A leucine sits on a short loop between two strands of the target, the DEP domain of Caenorhabditis elegans LET-99, with a pair of arginines just before it. The binder, an antibody Fv, meets this leucine with both its chains.

Target sequence: FRSNLSLKTNRRGLATAENSFSGKEAVDFLMIEMPRIIPNNVPERDKMQKFLEFMMDMNVISEAFPKKVKQRRPFSESRIYLFMK

Starting design: VH: EVQLVESGGGLVQPGGSLRLSCAASGFTSSNSIYNWVRQAPGKGLEWVGEIENLDGTITTHYAESVKGRFTISRDDSKNSLYLQMNSLKTEDTAVYYCARFAVINAETVFSDDRKFPWGQGTTVTVSS VL: DIVMTQTPLSLSVTPGQPASISCKSSQSLEDDDGDDLLNWVLQKPGQSPQRLIYEADERDSGVPDRFSGSGSGTDFTLKISRVEAEDVGVYYCMQSFKGITFGQGTKLEIK

Structure prediction before any mutation:
């Protein structure tokens, strides 16, 4: 997942985020790639969103432009994300 | 830490040209956006334009009042920003500031500091 | 172009008293994430501008907590809970939703 998703620099307001991706790009990527990994899987966007929400919960990905340090917003396709490590 | 220093201001006659520089330091990335902002004597702040570099793609935008007369450029190997001002008018008299957008990555996203640094300004006077 | 309108344009405050500055935009500053791309900038006498607040209500590092931002869409407010002598200067709202546009500025003085 991480190594195959195209990362870029995204602008929001008065900041840029390097090596980032949109939530939409992540969902679109999973919709294409999950059937190749799990045979006979019919991908659904809401299930891919829930998987990405789980990755946020596990701190694998995070918002690039978080609103408040202690409060996470739910996954959204309109947001920009970073891979954490 | 992060610093911006403008230079190149001075006195010039109407119709003349002048080139301003902004030296930036304390950065590790060229994936940034610079802005020029000016302030006429006794007046408020006015945006002049921007130059962005997003993964090597360079884009500029200008305020209508300077479009066609001013050109913003950058040399990321020198961490420098430039403002070429041509066909200068008396209303271009101002202090010119450069400012840089924050660059965020996985190492910095939770630090305290989404800074927006400004330089000290350089004065341009357009007068007969 | 987005027009930014500040009120008042001048404010004289007794030290220790609160201050409030209003900023209205000609169109919504809310992006697709629901973030309002409105900033507050202070220019102290003889100094370069410095940002205090971004995204309507996020304080920059080192900004005292007596400064707070609020509002959404087209209506925004900067509040100083207890004005101090060091707060003197000109306050600008600044939109960063579509290009950059400043309000006219509000001059804060101590009386």
């Amino acid at each position: 997942f991480r190594s195959n998703l195209s990362l870029k620099t995204n602008r929001r307001g008065l900041a840029t985020a390097e090596n980032s991706f949109s939530g939409k790009e992540a969902v679109d990527f999973l919709m294409i790639e999950m059937p190749r990994i799990i045979p006979n899987n019919v991908p659904e966007r809401d299930k891919m969103q829930k998987f990405l929400e789980f990755m946020m919960d596990m701190n694998v990905i995070s918002e690039a432009f978080p609103k408040k340090v202690k409060q996470r917003r739910p996954f959204s396709e309109s947001r920009i994300y970073l891979f954490m490590k | 830490e992060v610093q911006l220093v403008e230079s190149g201001g001075g006195l010039v006659q109407p119709g003349g040209s002048l080139r301003l520089s902004c030296a930036a330091s304390g950065f590790t990335s060229s994936n940034s956006i610079y802005n020029w902002v000016r302030q006429a004597p006794g007046k408020g702040l006015e945006w002049v334009g921007e130059i962005e570099n997003l993964d090597g793609t360079i884009t500029t935008h200008y305020a209508e009042s300077v479009k066609g007369r001013f050109t913003i450029s950058r040399d990321d190997s020198k961490n420098s920003l430039y403002l070429q001002m041509n066909s200068l008018k008396t209303e271009d008299t101002a202090v010119y500031y450069c400012a840089r957008f924050a660059v965020i990555n996985a190492e910095t996203v939770f630090s305290d500091d989404r800074k927006f640094p400004w330089g000290q300004g350089t004065t341009v006077t357009v007068s007969s | 172009d987005i027009v930014m309108t500040q009120t008042p344009l001048s404010l004289s405050v007794t030290p220790g008293q609160p201050a409030s500055i209003s900023c209205k935009s000609s169109q919504s500053l809310e992006d697709d994430d629901g973030d309002d791309l409105l900033n507050w900038v202070l220019q102290k006498p003889g100094q370069s501008p410095q940002r205090l607040i971004y995204e309507a209500d996020e304080r920059d590092s080192g900004v005292p907590d007596r400064f707070s931002g609020s509002g959404s869409g087209t209506d925004f407010t900067l509040k100083i809970s207890r004005v101090e002598a060091e707060d003197v200067g000109v306050y600008y709202c600044m939109q960063s939703f579509k290009g950059i546009t400043f309000g006219q500025g509000t001059k804060l003085e101590i009386k």

The structures here are computed and every binding outcome is inferred from them, with nothing measured. Numbering runs sequentially along each chain. Binder residues are marked heavy-chain or light-chain, and unmarked residues, such as that leucine, L14, are the target's. Each trial is compared with the baseline, the best design so far.

Trial 1. Does light-chain D35E tend to improve or spoil binding?

Prediction: It seems to do neither. The longer acid in CDR-L1 keeps its salt bridge to R73 and adds one to K67. Heavy-chain R114 meanwhile loses contact with F65 and P66, which may offset the gain.

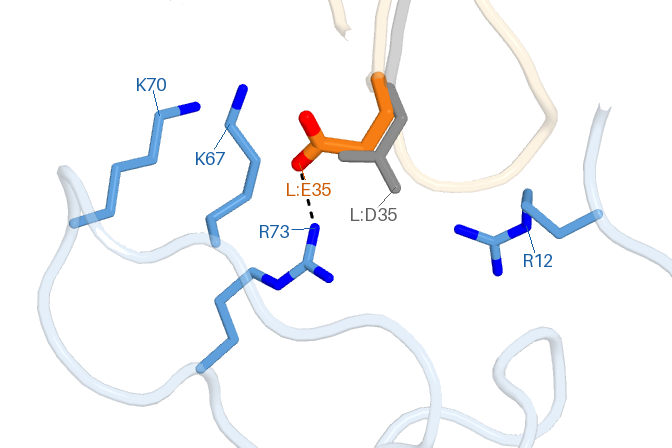
Light-chain D35E, with the old side chain gray, the new one orange, and target R12, K67, K70 and R73 blue. Dashes in these pictures mark polar contacts in a single prediction; only those that persist from model to model count as bonds in the text.

Trial 2. Is the version with heavy-chain N31I and heavy-chain A106L a better binder than the baseline?

Prediction: No, it is far poorer. In CDR-H1, isoleucine gives up asparagine's hydrogen bonds to T9, T16 and E18, while the new CDR-H3 leucine rests against M84. The lost bonds are a plausible cause, but neither replacement is tested alone.

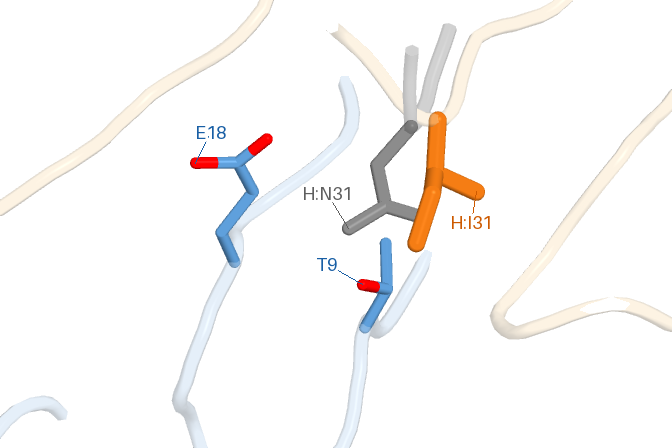
Heavy-chain N31I with target T9 and E18.

Trial 3. Would heavy-chain A102F disrupt binding?

Prediction: No, it enhances binding and joins the baseline. This CDR-H3 position makes the same backbone hydrogen bonds to L14 and T16 as before, so its own contacts do not explain the gain. The loop may settle differently, since heavy-chain N105 gains a hydrogen bond to E18.

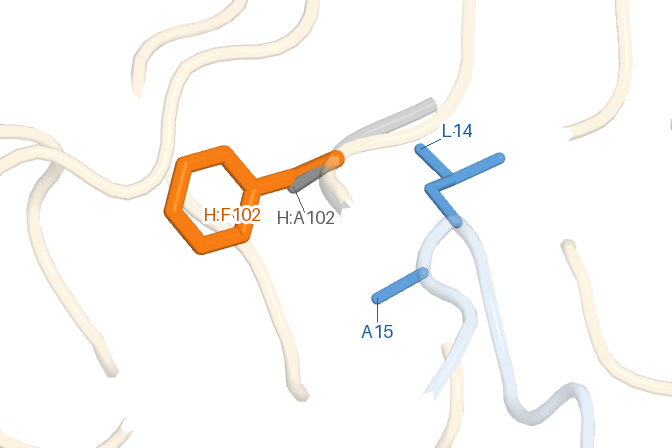
Heavy-chain A102F with target L14 and A15.

Trial 4. What happens to binding with heavy-chain F101N?

Prediction: It likely goes up, and the replacement is carried forward. A CDR-H3 ring lying against G13, L14 and A15 gives way to an amide that hydrogen-bonds to T16. A smaller, polar residue may fit better here, even though heavy-chain F102 loses its backbone bonds to the target.

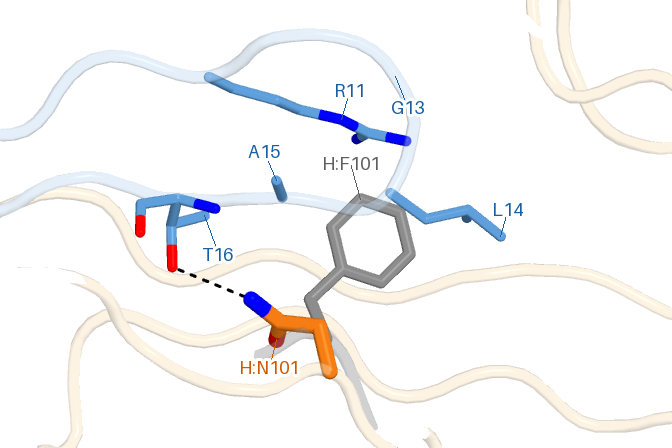
Heavy-chain F101N with target G13, L14, A15 and T16.

Trial 5. Does heavy-chain F102A help or harm binding?

Prediction: Apparently neither, so the baseline keeps phenylalanine. The ring only grazes T16, and alanine is similarly peripheral to L14, A15 and T16. The earlier benefit of phenylalanine may have depended on its former neighbor, heavy-chain F101.

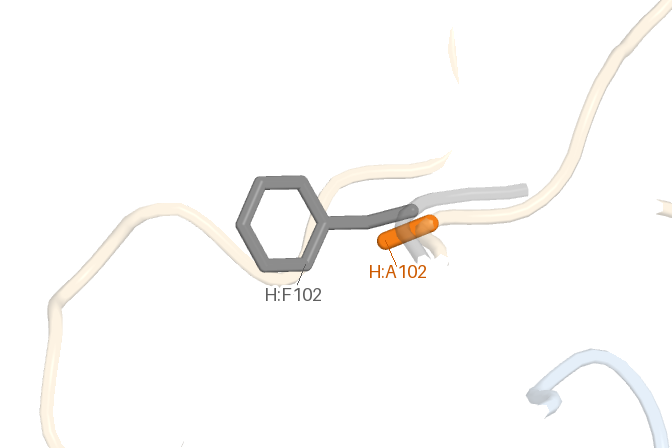
Heavy-chain F102A, with no target residue near enough to draw.

Trial 6. Does combining heavy-chain F102A with light-chain D35E make a better binder?

Prediction: No, it is on par with the baseline. Alanine again makes little contact, while glutamate forms salt bridges with K67 and K70 as well as R73. Such ion pairs may repay little more than the cost of shedding water and restraining flexible side chains.

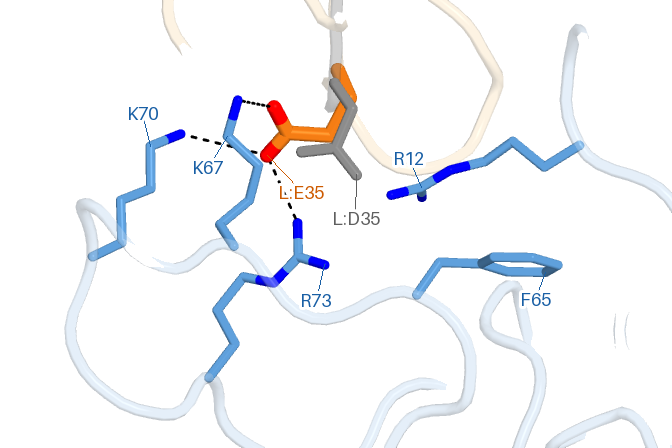
Light-chain D35E with target R12, K67, K70 and R73.

Trial 7. Would heavy-chain E52K disrupt binding?

Prediction: No, binding looks undisturbed. A CDR-H2 salt bridge to R11 is replaced by two positive charges close together. Lysine's flexibility may soften the repulsion, and a restored bridge from light-chain D31 to R12 may compensate.

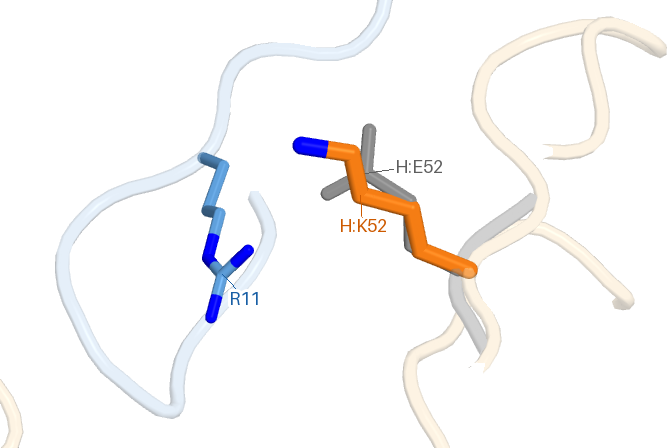
Heavy-chain E52K with target R11.

Trial 8. What happens to binding in the light-chain E55W variant?

Prediction: It likely stays put. This CDR-L2 position loses its salt bridge to K67 but keeps its backbone hydrogen bond there, and the ring lies against R12, F65 and K67. Added surface contact seems to balance the lost charge pair.

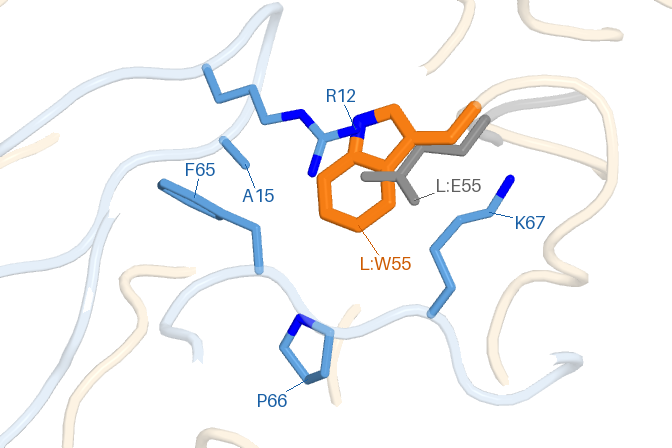
Light-chain E55W with target R12, F65 and K67.

Trial 9. Does heavy-chain N31S tend to improve or spoil binding?

Prediction: It tends to spoil it. Serine still touches T9 but makes none of asparagine's hydrogen bonds to T9, T16 and E18. Together with the isoleucine trial, this suggests that the position needs both the polarity and the reach of the amide.

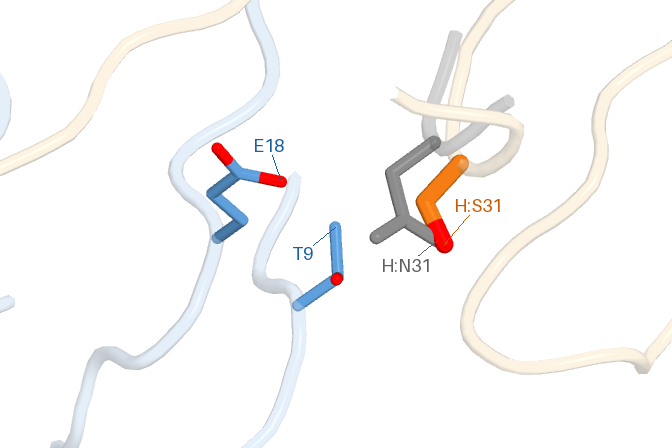
Heavy-chain N31S with target T9 and E18.

Trial 10. Is the heavy-chain A106I version a better binder than the baseline?

Prediction: No, they are on par. Alanine only brushes L82, F83 and M84, whereas isoleucine sits against M84 and K85. Heavy-chain F110 loses contact with S62 and P66, however, so CDR-H3 may simply trade one patch for another.

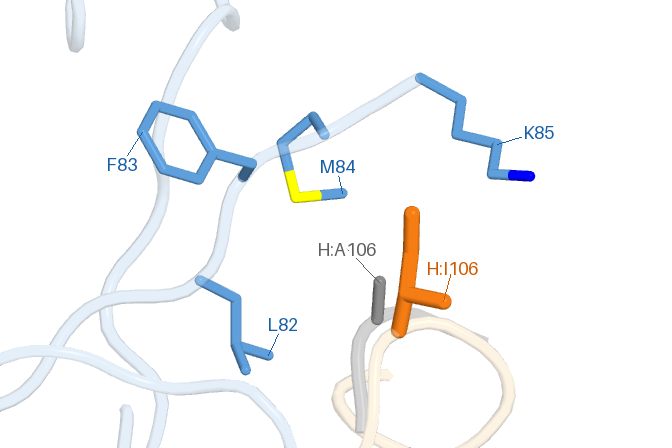
Heavy-chain A106I with target L82, F83, M84 and K85.

Trial 11. Would heavy-chain N105L together with light-chain E58W disrupt binding?

Prediction: Yes, binding suffers. The CDR-H3 leucine touches E18 but cannot replace asparagine's hydrogen bond. The CDR-L2 tryptophan stays against K67, K68 and V69, without glutamate's salt bridge to K67 or its bonds to the K68 and V69 backbone. Both replacements remove polar interactions, and either could be responsible.

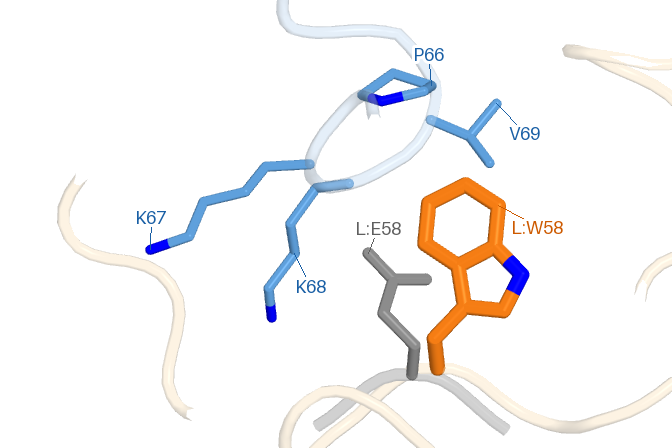
Light-chain E58W with target K67, K68 and V69.

Trial 12. How does binding respond to heavy-chain I33D?

Prediction: It likely goes down. Isoleucine in CDR-H1 contacts R11, L14 and T16. Aspartate gains a salt bridge to R11 but leaves the other two, suggesting that nonpolar coverage is worth more here than another acid beside an already paired arginine.

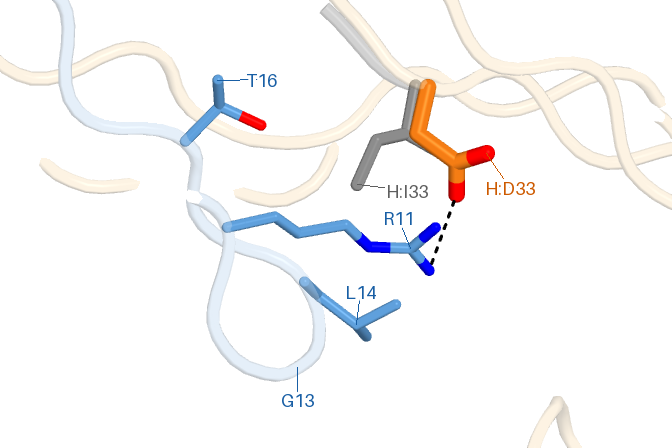
Heavy-chain I33D with target R11, L14 and T16.

Trial 13. Does heavy-chain E50Q strengthen or weaken binding?

Prediction: It seems to do neither. The CDR-H2 salt bridge to R11 becomes a hydrogen bond. A similarly shaped amide may suffice while heavy-chain E52 still supplies a negative charge.

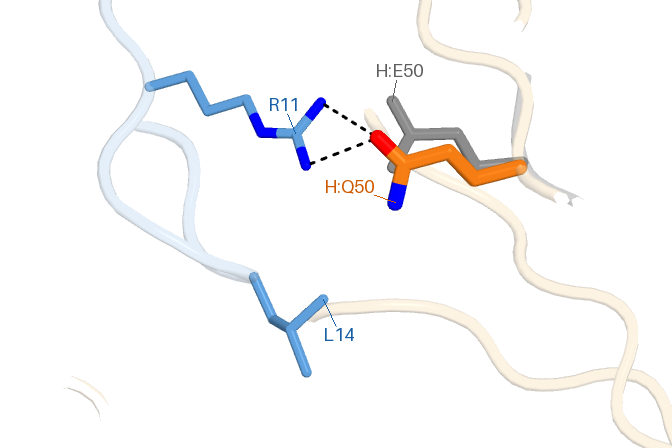
Heavy-chain E50Q with target R11 and L14.

Trial 14. Does the heavy-chain N101L version bind better than the baseline?

Prediction: No, it is a far poorer binder. Leucine gains contact with L14 but loses the hydrogen bond to T16, and heavy-chain N105 lets go of E18. As with phenylalanine, a bulky nonpolar side chain here may hinder the seating of CDR-H3.

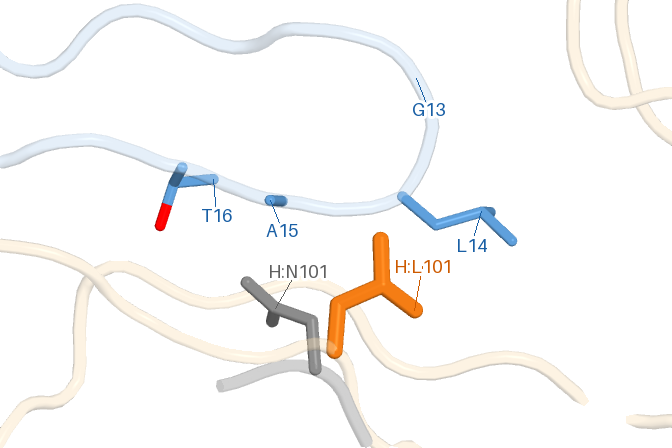
Heavy-chain N101L with target G13, L14, A15 and T16.

Trial 15. Would heavy-chain D55L disrupt binding?

Prediction: Yes, binding weakens. Aspartate in CDR-H2 lies against K8 and T9 and hydrogen-bonds to both the side chain and backbone of T9. Leucine cannot accept those bonds and only skims this stretch, which probably explains the decline.

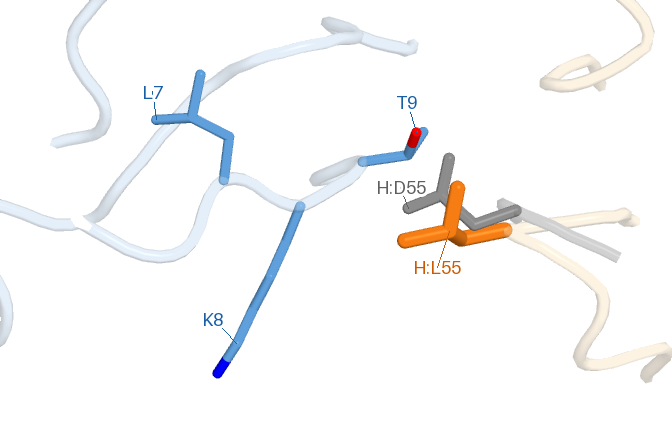
Heavy-chain D55L with target L7, K8 and T9.

Trial 16. What happens to binding with heavy-chain N101G plus light-chain D35E?

Prediction: It likely goes up, and both replacements enter the baseline. Glycine loses asparagine's bond to T16 and scarcely meets L14, but heavy-chain F102 regains a backbone bond to T16. Glutamate keeps the R73 bridge, adds one to K67 and touches R12. Its earlier neutral results suggest that glycine contributes, perhaps by giving CDR-H3 room, but glycine is never tested alone, so the gain belongs to the pair.

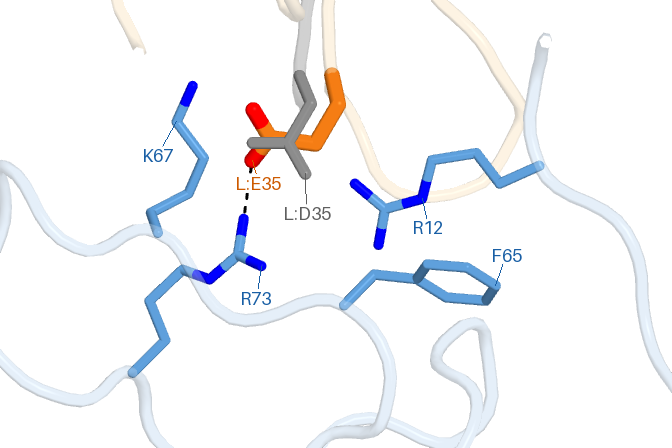
Light-chain D35E with target R12, F65, K67 and R73.

Trial 17. Does heavy-chain R114Y tend to improve or spoil binding?

Prediction: It seems to do neither, and the baseline stands. This CDR-H3 arginine now only grazes A15, so there may be little to lose. Tyrosine adds contact with K68, while heavy-chain F110 loses contact with P66.

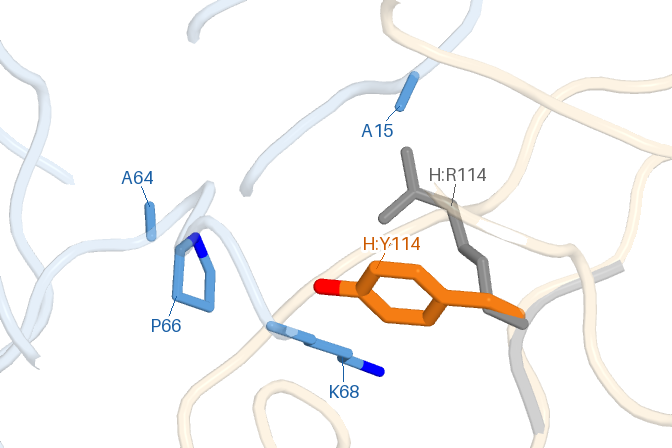
Heavy-chain R114Y with target A15, P66 and K68.

The best design overall comes from trial 16. It differs from the start by heavy-chain F101G, heavy-chain A102F and light-chain D35E, and is predicted to bind far better, with a confidently modelled interface.

Final design: VH: EVQLVESGGGLVQPGGSLRLSCAASGFTSSNSIYNWVRQAPGKGLEWVGEIENLDGTITTHYAESVKGRFTISRDDSKNSLYLQMNSLKTEDTAVYYCARGFVINAETVFSDDRKFPWGQGTTVTVSS VL: DIVMTQTPLSLSVTPGQPASISCKSSQSLEDDDGEDLLNWVLQKPGQSPQRLIYEADERDSGVPDRFSGSGSGTDFTLKISRVEAEDVGVYYCMQSFKGITFGQGTKLEIK

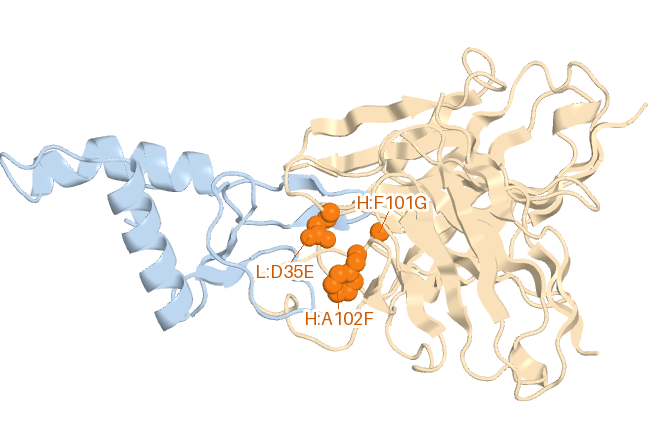
The whole final complex, with the target pale blue, the binder pale orange, and side chains that differ from the start as orange spheres.

For this target, the predictions favor a CDR-H3 that pairs backbone to backbone with T16 and E18, through heavy-chain F102 and heavy-chain I104. Heavy-chain position 101 does best without nonpolar bulk: asparagine, or glycine alongside light-chain E35. Hydrogen-bonding side chains are favored around T9 and E18, namely heavy-chain N31, heavy-chain D55 and, less certainly, heavy-chain N105. Nonpolar heavy-chain I33 suits the surface across R11, L14 and T16. Heavy-chain V109 and heavy-chain F110 cover the patch around P66, though neither is varied.

Acids on both chains face the target's basic R11, R12, K67 and R73, yet several individual salt bridges look dispensable, and adding one is no assurance of better predicted binding. The predictions argue against a large hydrophobic residue at heavy-chain position 101, against aspartate at heavy-chain position 33, and against giving up the hydrogen bonds to T9.